The target is ribosomal RNA large subunit methyltransferase H from Betaproteobacteria, an enzyme that methylates 23S ribosomal RNA. The site is a mostly helical surface with adjoining loops, and the starting design is an 86-residue minibinder that meets it with its second and third helices.

Target sequence: MKLLVIAVGHKMPQWVQIACEDYLKRMPREYTLEVKELKPDITPSKEALKIRQVIAKGDHVIAMDEHGMDITTLHMSKTMTNWRLLGKNIALIIGGANGLDQSILQMANEIWRLSSLTLPHAMARLLLIEQLYRSYTILENHPYHRE

Starting binder sequence: HETLEELLEFASKELAKAKKQIKNGEYKNARDTFQRILKHMEKKLEEPDKDDSEEPKKLIAELVMEMFSSLTEMEDLEEEVAEREQ

Backbone model:
């Protein structure tokens, strides 16, 4: 199955990018993790057009929003299992500085809150990638999740 | 100008504090400590980056990964507690 993180923004510091790449390398072929970077646009509405072009038909779409549902990495691991069993891929969407357009939130199958903390937008991608890796390690009973 | 080394020293000390707070069940205090680290790092991100050295950036990346691993663990624990109280 493929996990596609669609992130609006290009301005990550190198130390954040190094960390993201480390987690991507740890992900197995059974849960291929990819990141698609979309550059910001004038409005979230124009960004939404670009986002829709990347989402494949039949993907399970998850949007990140501050008003979304709080979830655990155990819940994430169950979502990954459920959609893998159905042969579906997952698209996870992180908006730019102005957030996601309402049309993206309305089309999403689930809306999650990434963290209770206020995150710099450059780091939101890294936290999501860490949570996805942790969720995978739960499925494989890998010691990382118990640290 | 704060160097990357000074940033690393600050963040390492605060992360150790947050981990101790988590062990003691002081989740609100740990959250405040994580927020201080994130605010400090955001401030550094707004400064012009003219340091091309890779090794301090790699050390900071490792610290950020450890910080987010601890943060996620804490938030999972907080959510589990909230669910049991319902």
């Amino acid at each position: 199955m493929k996990l596609l993180v669609i992130a609006v923004g290009h301005k990550m510091p190198q130390w954040v990018q190094i960390a993201c790449e480390d987690y991507l390398k740890r992900m197995p072929r059974e849960y291929t993790l990819e990141v698609k970077e979309l550059k910001p646009d004038i409005t979230p509405s124009k960004e939404a057009l670009k986002i829709r072009q990347v989402i494949a038909k039949g993907d399970h779409v998850i949007a990140m929003d501050e008003h979304g549902m709080d979830i655990t990495t155990l819940h994430m691991s169950k979502t990954m299992t459920n959609w893998r069993l159905l042969g579906k891929n997952i698209a996870l969407i992180i908006g730019g500085a102005n957030g996601l357009d309402q049309s993206i939130l309305q089309m999403a199958n689930e809306i999650w809150r990434l963290s209770s903390l206020t995150l710099p937008h450059a780091m939101a991608r890294l936290l999501l990638i860490e949570q996805l890796y942790r969720s995978y390690t739960i499925l494989e009973n890998h010691p990382y999740h118990r640290e | 100008h704060e160097t990357l080394e000074e940033l690393l020293e600050f963040a390492s000390k605060e992360l150790a504090k947050a981990k101790k707070q988590i062990k003691n069940g002081e989740y609100k205090n740990a959250r405040d400590t994580f927020q201080r680290i994130l605010k400090h790092m955001e401030k550094k991100l707004e400064e012009p980056d003219k340091d091309d050295s890779e090794e301090p950036k790699k050390l900071i990346a490792e610290l950020v990964m450890e910080m987010f691993s601890s943060l996620t663990e804490m938030e999972d624990l907080e959510e589990e507690v909230a669910e049991r109280e319902q």

Target W15 lies at one end of the site. The middle is a hydrophobic stretch formed by target L117, L119, P120, M123, L126 and L127, and beyond it lies a polar region that includes target T72, T73, S115, S116, E130 and R134.

None of these binders has been made or tested; all structures and binding effects are computed predictions. Each variant is built from and compared with the working design, meaning the best design so far.

## Variant 1: S69D

For the S69D variant, predicted affinity for the target stays about level with the working design. Binder S69, on helix 3, hydrogen-bonds to target R134. Aspartate keeps the backbone hydrogen bond and forms a salt bridge with that arginine, but it also brings a negative charge close to target E130. Attraction and repulsion may roughly cancel. S69 stays.

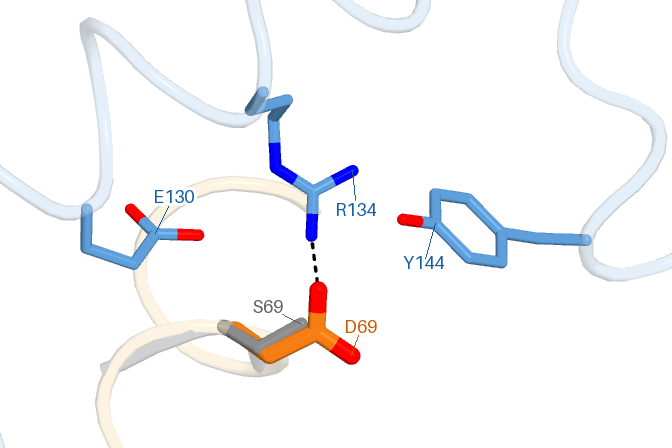
S69D beside target E130, R134 and Y144, with the old side chain in gray, the new one in orange and target residues in blue. Dashes in these pictures mark polar contacts in a single prediction; some don't hold up in repeat predictions, and the text doesn't count them.

## Variant 2: D76Q

What D76Q does, basically, is reduce predicted binding. Binder D76, late in helix 3, rests against target T72 and T73 and hydrogen-bonds to both the backbone and side chain of T73. Glutamine still touches T73 but loses those bonds, and neighboring binder E75 loses its bond to the backbone of target S116. The longer, neutral side chain seems a poorer partner for this threonine, and D76 stays.

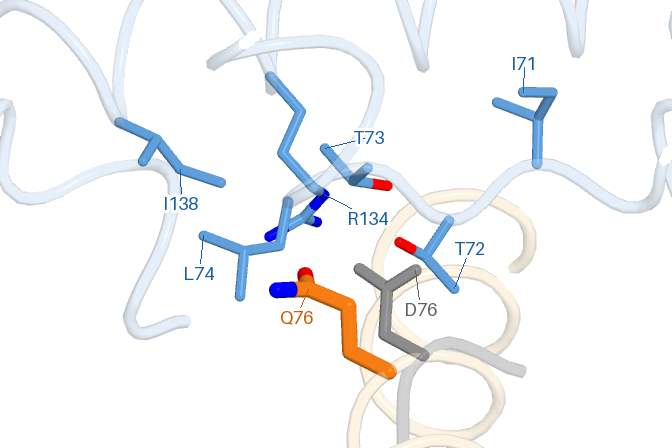
D76Q near target T72, T73 and R134.

## Variant 3: L38E

If you make L38E in this binder, predicted binding goes down sharply. Binder L38, on helix 2, nestles against target L117, L119 and P120. The variant cannot be placed reliably on the target, so its new contacts are unknown. A likely explanation is the cost of taking a charged group out of water and burying it among nonpolar side chains. The substitution is dropped.

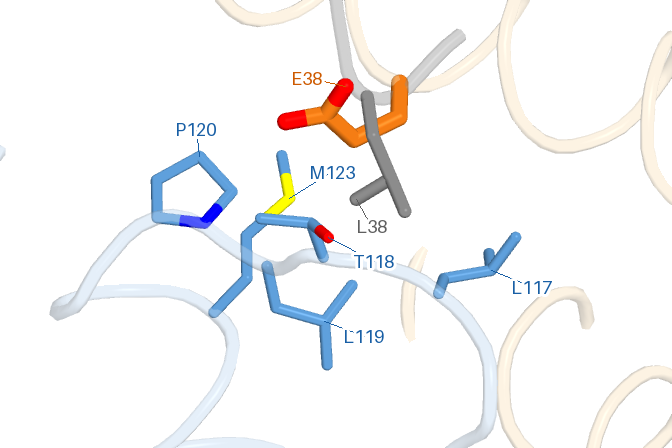
L38E with target L117, L119, P120 and M123.

## Variant 4: E73N

For the E73N variant, modelled affinity is about unchanged. Binder E73, on helix 3, only grazes target R134 and E147, and asparagine is similarly peripheral, brushing target H145 as well. Binder T72 gains a hydrogen bond to target R134, while binder E75 loses its bonds to target S116. These shifts may offset each other. E73 stays.

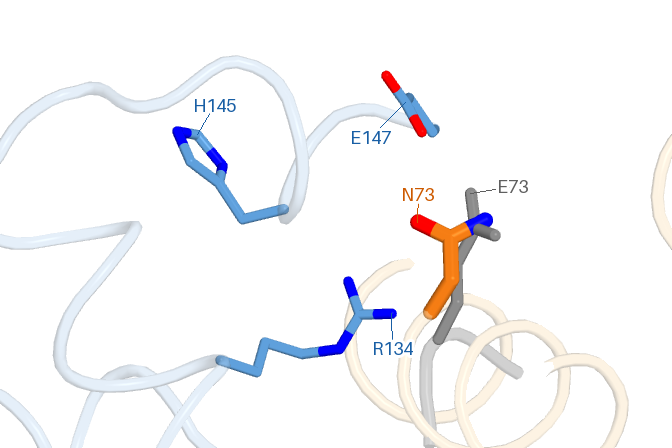
E73N near target R134, H145 and E147.

## Variant 5: D76H

What D76H does is weaken predicted binding. Where the helix 3 aspartate hydrogen-bonds to target T73, histidine finds no lasting contact, and binder E75 also loses its hold on target S115. A bulky ring probably cannot reproduce the way a compact carboxylate accepts bonds from a backbone amide and a hydroxyl together. The working design keeps D76.

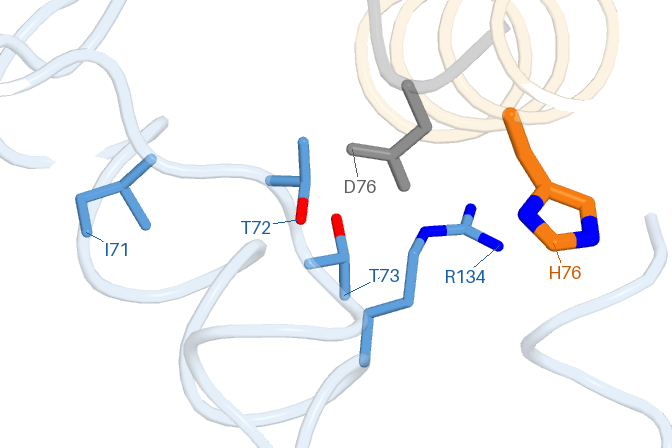
D76H with target I71, T72, T73 and R134.

## Variant 6: D76N

If you make D76N, binding is predicted to go down. Asparagine is almost the same shape as aspartate, yet it does not maintain the contacts with target T72 and T73. As with glutamine and histidine, binder L71 also parts from target L127. Since even this close mimic falls short, the carboxylate itself appears to matter, beyond its size. D76 is retained.

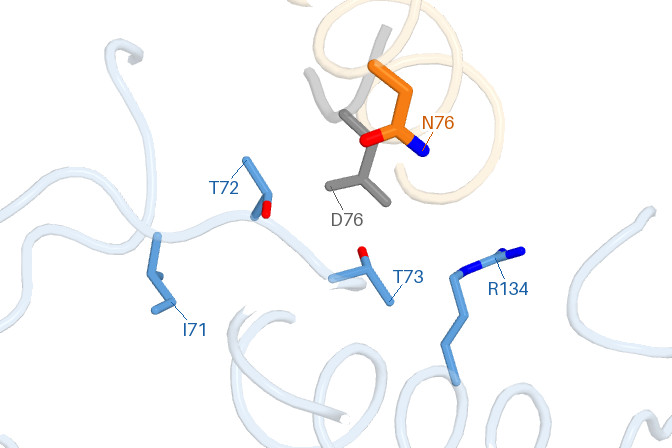
D76N beside target I71, T72, T73 and R134.

## Variant 7: M65F and L71Q

For the variant with M65F and L71Q, both on helix 3, predicted affinity falls steeply. Binder M65 lies along target A19, D22 and Y23, with a backbone hydrogen bond to Y23; phenylalanine touches Y23 and target E130 instead. Binder L71 contacts target L117 and L127, whereas glutamine keeps L117, gives up L127 and hydrogen-bonds to target S115. Binder E75 loses its own bond to that serine.

The rigid ring may fit poorly, or the amide may disturb a hydrophobic contact, but the two effects cannot be separated here. Neither substitution is kept.

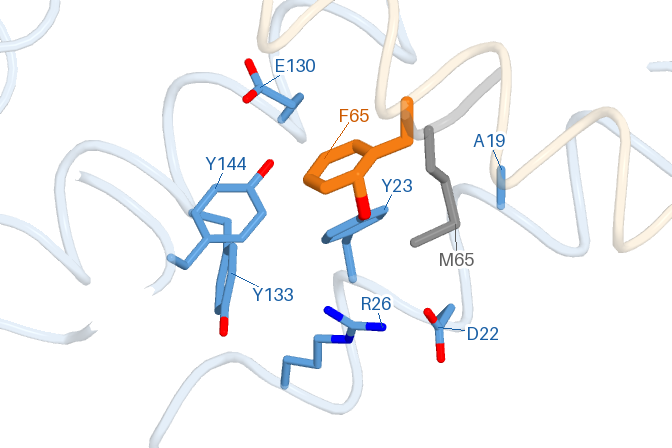
M65F with target A19, D22, Y23 and E130.

## Variant 8: I60M

What I60M does, in essence, is boost predicted binding. Both side chains at this helix 3 position touch target W15, but with methionine present, binder L45 also reaches target P120 and M123. Methionine is unbranched and more flexible than isoleucine, so it may fit around the tryptophan in a way that lets helix 2 settle closer. I60M joins the working design.

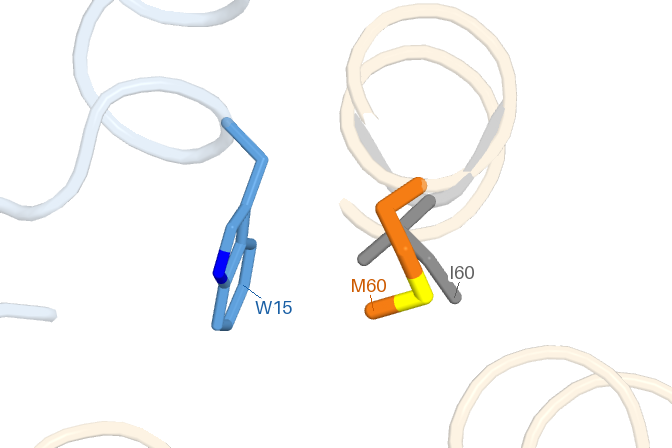
I60M beside target W15.

## Variant 9: L45Y and K57I

If you make L45Y and K57I together, predicted binding stays about where it is. On helix 2, binder L45 contacts target P13, W15, P120 and M123, while tyrosine meets only P13 and A122. On helix 3, isoleucine gives up the hydrogen bond from binder K57 to target Q14, but still touches Q14 and adds W15. A loss at one position could be masking a gain at the other. Neither is carried forward.

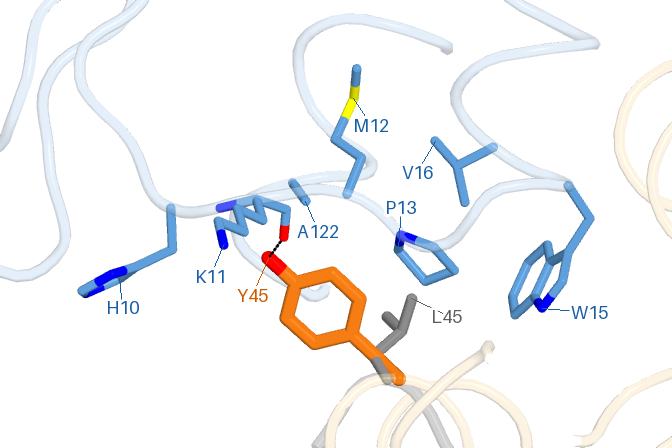
L45Y near target P13, W15 and A122.

## Variant 10: M60F and V64Y

For the variant with M60F and V64Y, computed affinity falls far below that of the working design. Both positions are on helix 3. Phenylalanine touches target W15 as methionine does, and tyrosine keeps valine's contact with W15 while trading target L126 for M123. Elsewhere, binder L4, Q35 and L38 lose contact with target W15, T118 and L117, respectively. The added aromatic bulk may wedge the surfaces apart, though neither substitution can be blamed alone. Both are dropped.

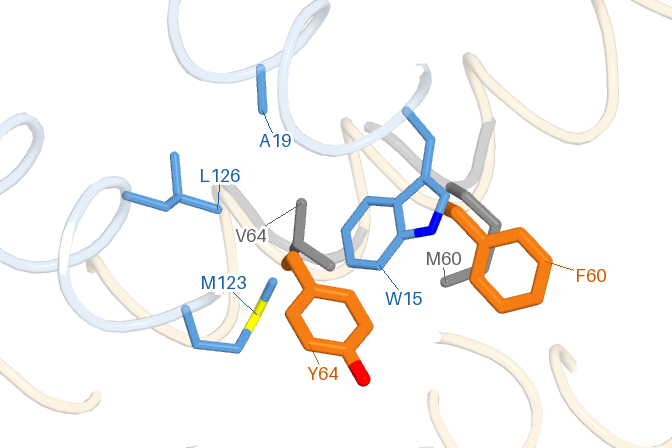
V64Y and M60F with target W15, A19, M123 and L126.

## Variant 11: K57L

What K57L does is strengthen predicted binding. Binder K57, on helix 3, touches and hydrogen-bonds to target Q14. Leucine loses the bond but lies against both Q14 and W15. Binder A61 also reaches target W15, binder M41 meets target M123, and binder F68 meets target L119. A surface hydrogen bond competes with water, so exchanging it for nonpolar cover on the tryptophan is plausibly a good trade. K57L joins I60M in the working design.

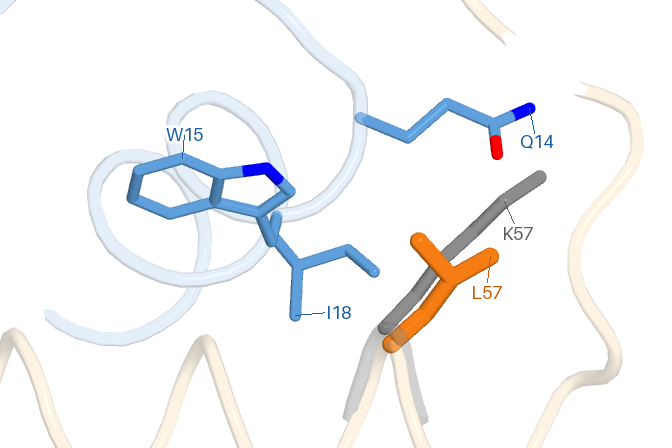
K57L with target Q14, W15 and I18.

## Variant 12: F68N

If you make F68N, modelled binding goes down a long way. Binder F68 projects from helix 3 into the middle of the site, among target L119, M123, L126 and L127. Asparagine retains only L127. On helix 2, binder R31 slips off target L117 and binder Q35 loses its hold on target T118. A small polar amide probably leaves this hydrophobic surface poorly covered. The substitution is not kept.

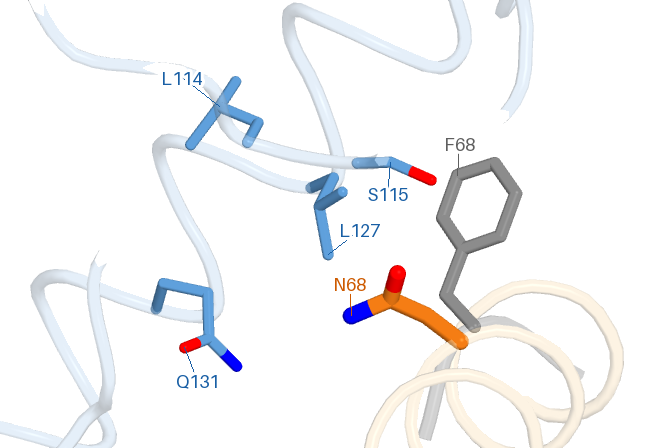
F68N, with the old binder overlaid on the new pose, near target L114, S115, L127 and Q131.

## Variant 13: R31I and M65G

For the variant with R31I and M65G, predicted affinity drops sharply. On helix 2, isoleucine keeps the contact of binder R31 with target L117 but cannot make its hydrogen bond to target S116. On helix 3, glycine retains the backbone bond to target Y23 while losing methionine's side-chain contacts with target A19, D22 and Y23. Glycine also tends to destabilize helices. Either substitution could be responsible, and both are dropped.

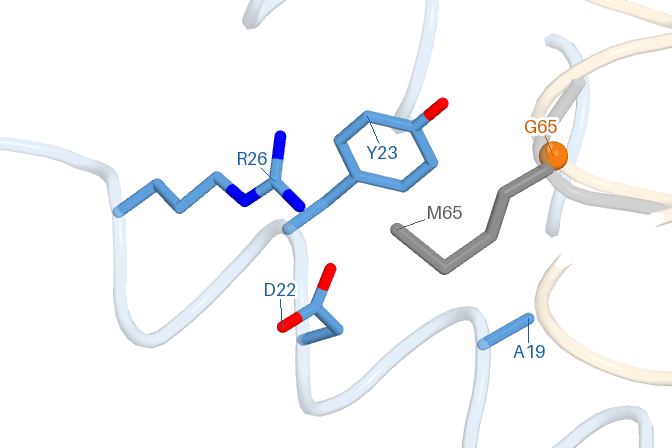
M65G near target A19, D22, Y23 and R26.

## Variant 14: M65S

What M65S does, basically, is leave predicted binding as it was. Serine keeps the backbone hydrogen bond to target Y23 and still touches that residue, though it no longer reaches target A19 or D22. Methionine's length therefore seems dispensable. This suggests that the preceding loss comes from R31I, from something particular to glycine, or from both. M65 stays.

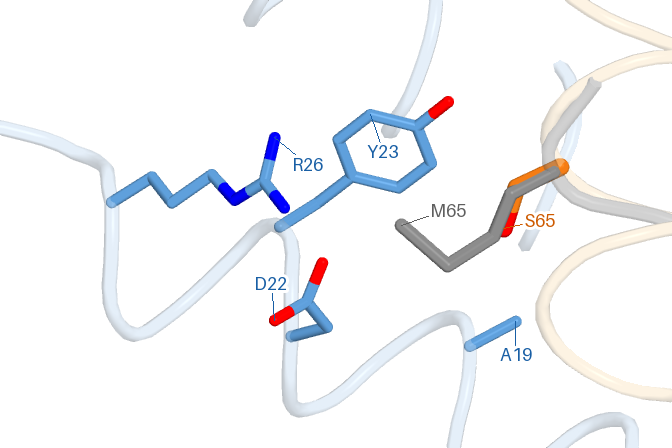
M65S with target A19, D22, Y23 and R26.

## Variant 15: L38F and F68V

If you make L38F and F68V together, predicted binding goes up. On helix 2, phenylalanine covers the same target residues as leucine: L117, L119, P120 and M123. On helix 3, valine keeps target L126 and L127, gives up L119 and M123, and adds E130. Farther away, binder L7 reaches target W15, and binder loop residue D49 hydrogen-bonds to the backbone of target Q14, although binder A61 leaves W15.

In effect, the aromatic ring moves from one helix to the other while both positions stay hydrophobic. The size changes may complement each other, but neither is examined alone. Both enter the working design.

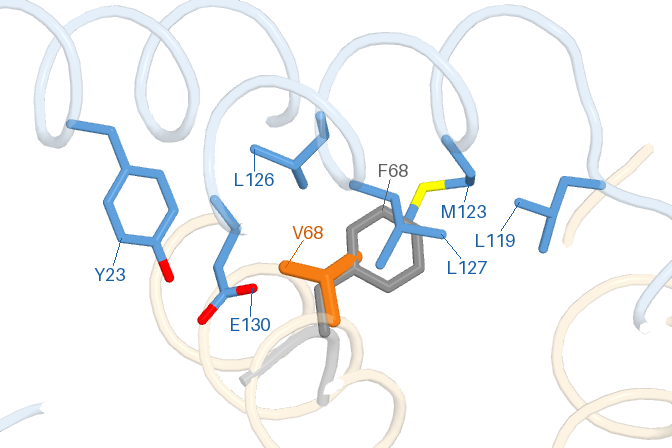
F68V among target L119, M123, L126, L127 and E130.

## Variant 16: M41A

For the M41A variant, expected affinity stays roughly level. Binder M41, on helix 2, touches target W15 in the working design, while alanine makes no consistent contact. Binder A61 regains W15, and binder L45 and V64 lose target P13 and M123, respectively. Other residues around the tryptophan may cover it well enough without this methionine. M41 stays.

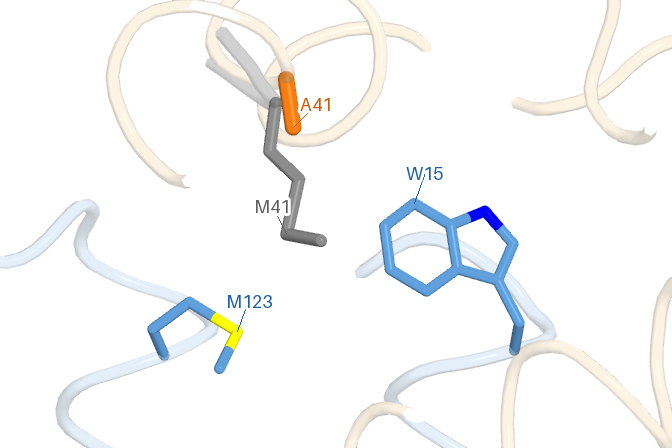
M41A near target W15 and M123.

## Variant 17: L7F

What L7F does is leave modelled binding much the same. Binder L7 reaches target W15 from helix 1. Phenylalanine does not hold that contact, and binder L4 loses the tryptophan as well. That this costs so little suggests these helix 1 contacts are peripheral. L7 is retained.

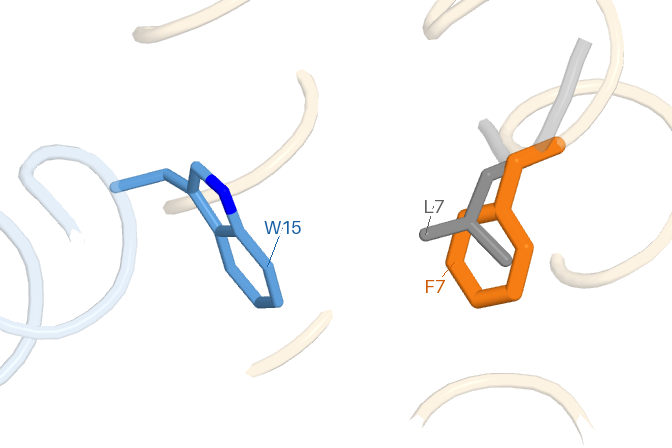
L7F near target W15.

## Variant 18: M60I

If you make M60I, restoring the starting residue on helix 3, predicted binding goes down sharply. Isoleucine still touches target W15, and binder A61 gains that contact, but binder L4 and L7 lose it and binder L45 parts from target P120. The L45 change echoes variant 8 in reverse, supporting the idea that methionine helps its neighbors fit. The contacts do not fully explain the size of the loss. M60 stays.

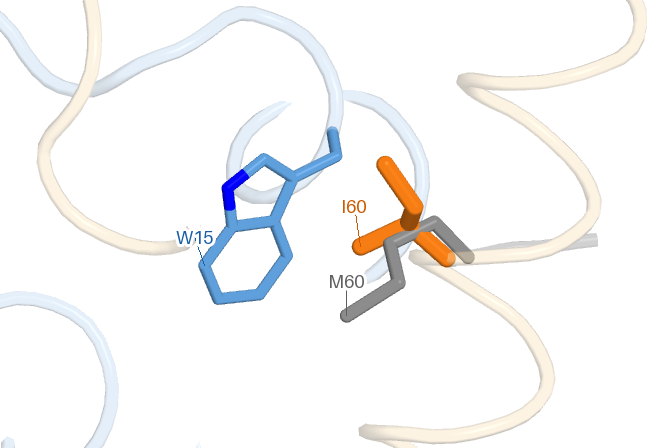
M60I beside target W15.

## Variant 19: L4F

For the L4F variant, predicted affinity holds about level. Leucine and phenylalanine both reach target W15 from this helix 1 position. With the ring in place, binder L7 loses W15 and binder L45 loses target P13, so the extra bulk seems to rearrange the edge of the interface without improving it. L4 stays.

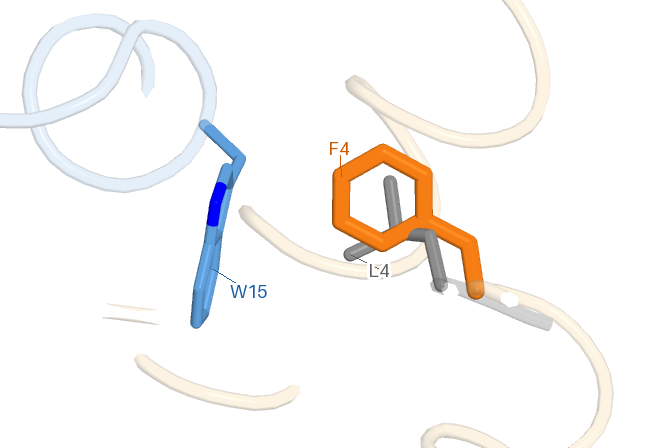
L4F with target W15.

## The resulting design

The best design overall is variant 15, which carries L38F, K57L, I60M and F68V. It is predicted to bind far better than the starting design, and its interface is modelled with confidence.

Final binder sequence: HETLEELLEFASKELAKAKKQIKNGEYKNARDTFQRIFKHMEKKLEEPDKDDSEEPLKLMAELVMEMVSSLTEMEDLEEEVAEREQ

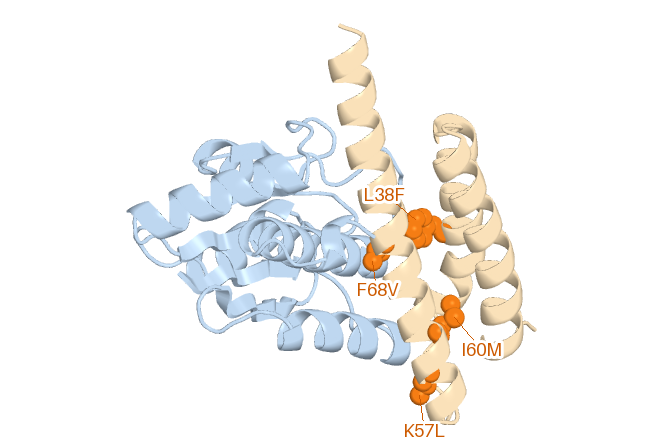
The whole final complex, with the target in pale blue, the binder in pale orange and side chains that differ from the start as orange spheres.

## What this target wants from a binder

The predictions favor nonpolar side chains over the middle of the site. Binder positions 38 and 68 carry this region, flanked by V64 and L71. Phenylalanine at 38 with valine at 68 is the best pairing tried, whereas glutamate at 38 or asparagine at 68 brings a large predicted loss.

Around target W15, the predictions favor methionine at binder position 60 and leucine at 57. Shape appears to count as well as hydrophobicity, since isoleucine at 60 does worse in both comparisons and aromatic rings at 60 and 64 together do far worse.

At the polar end, they favor aspartate at binder position 76, hydrogen-bonded to target T73, over asparagine, glutamine or histidine. The best design also keeps hydrogen bonds from binder R31, Q35, T72 and E75, though their separate contributions are not established.

Binder positions 4, 7, 41, 65, 69 and 73 each tolerate the single substitution tried, with no clear predicted gain. The pairs M65F with L71Q and R31I with M65G are strongly disfavored. Above all, the predictions argue against polar groups in the hydrophobic center, crowding beside target W15, and giving up binder M60 or D76.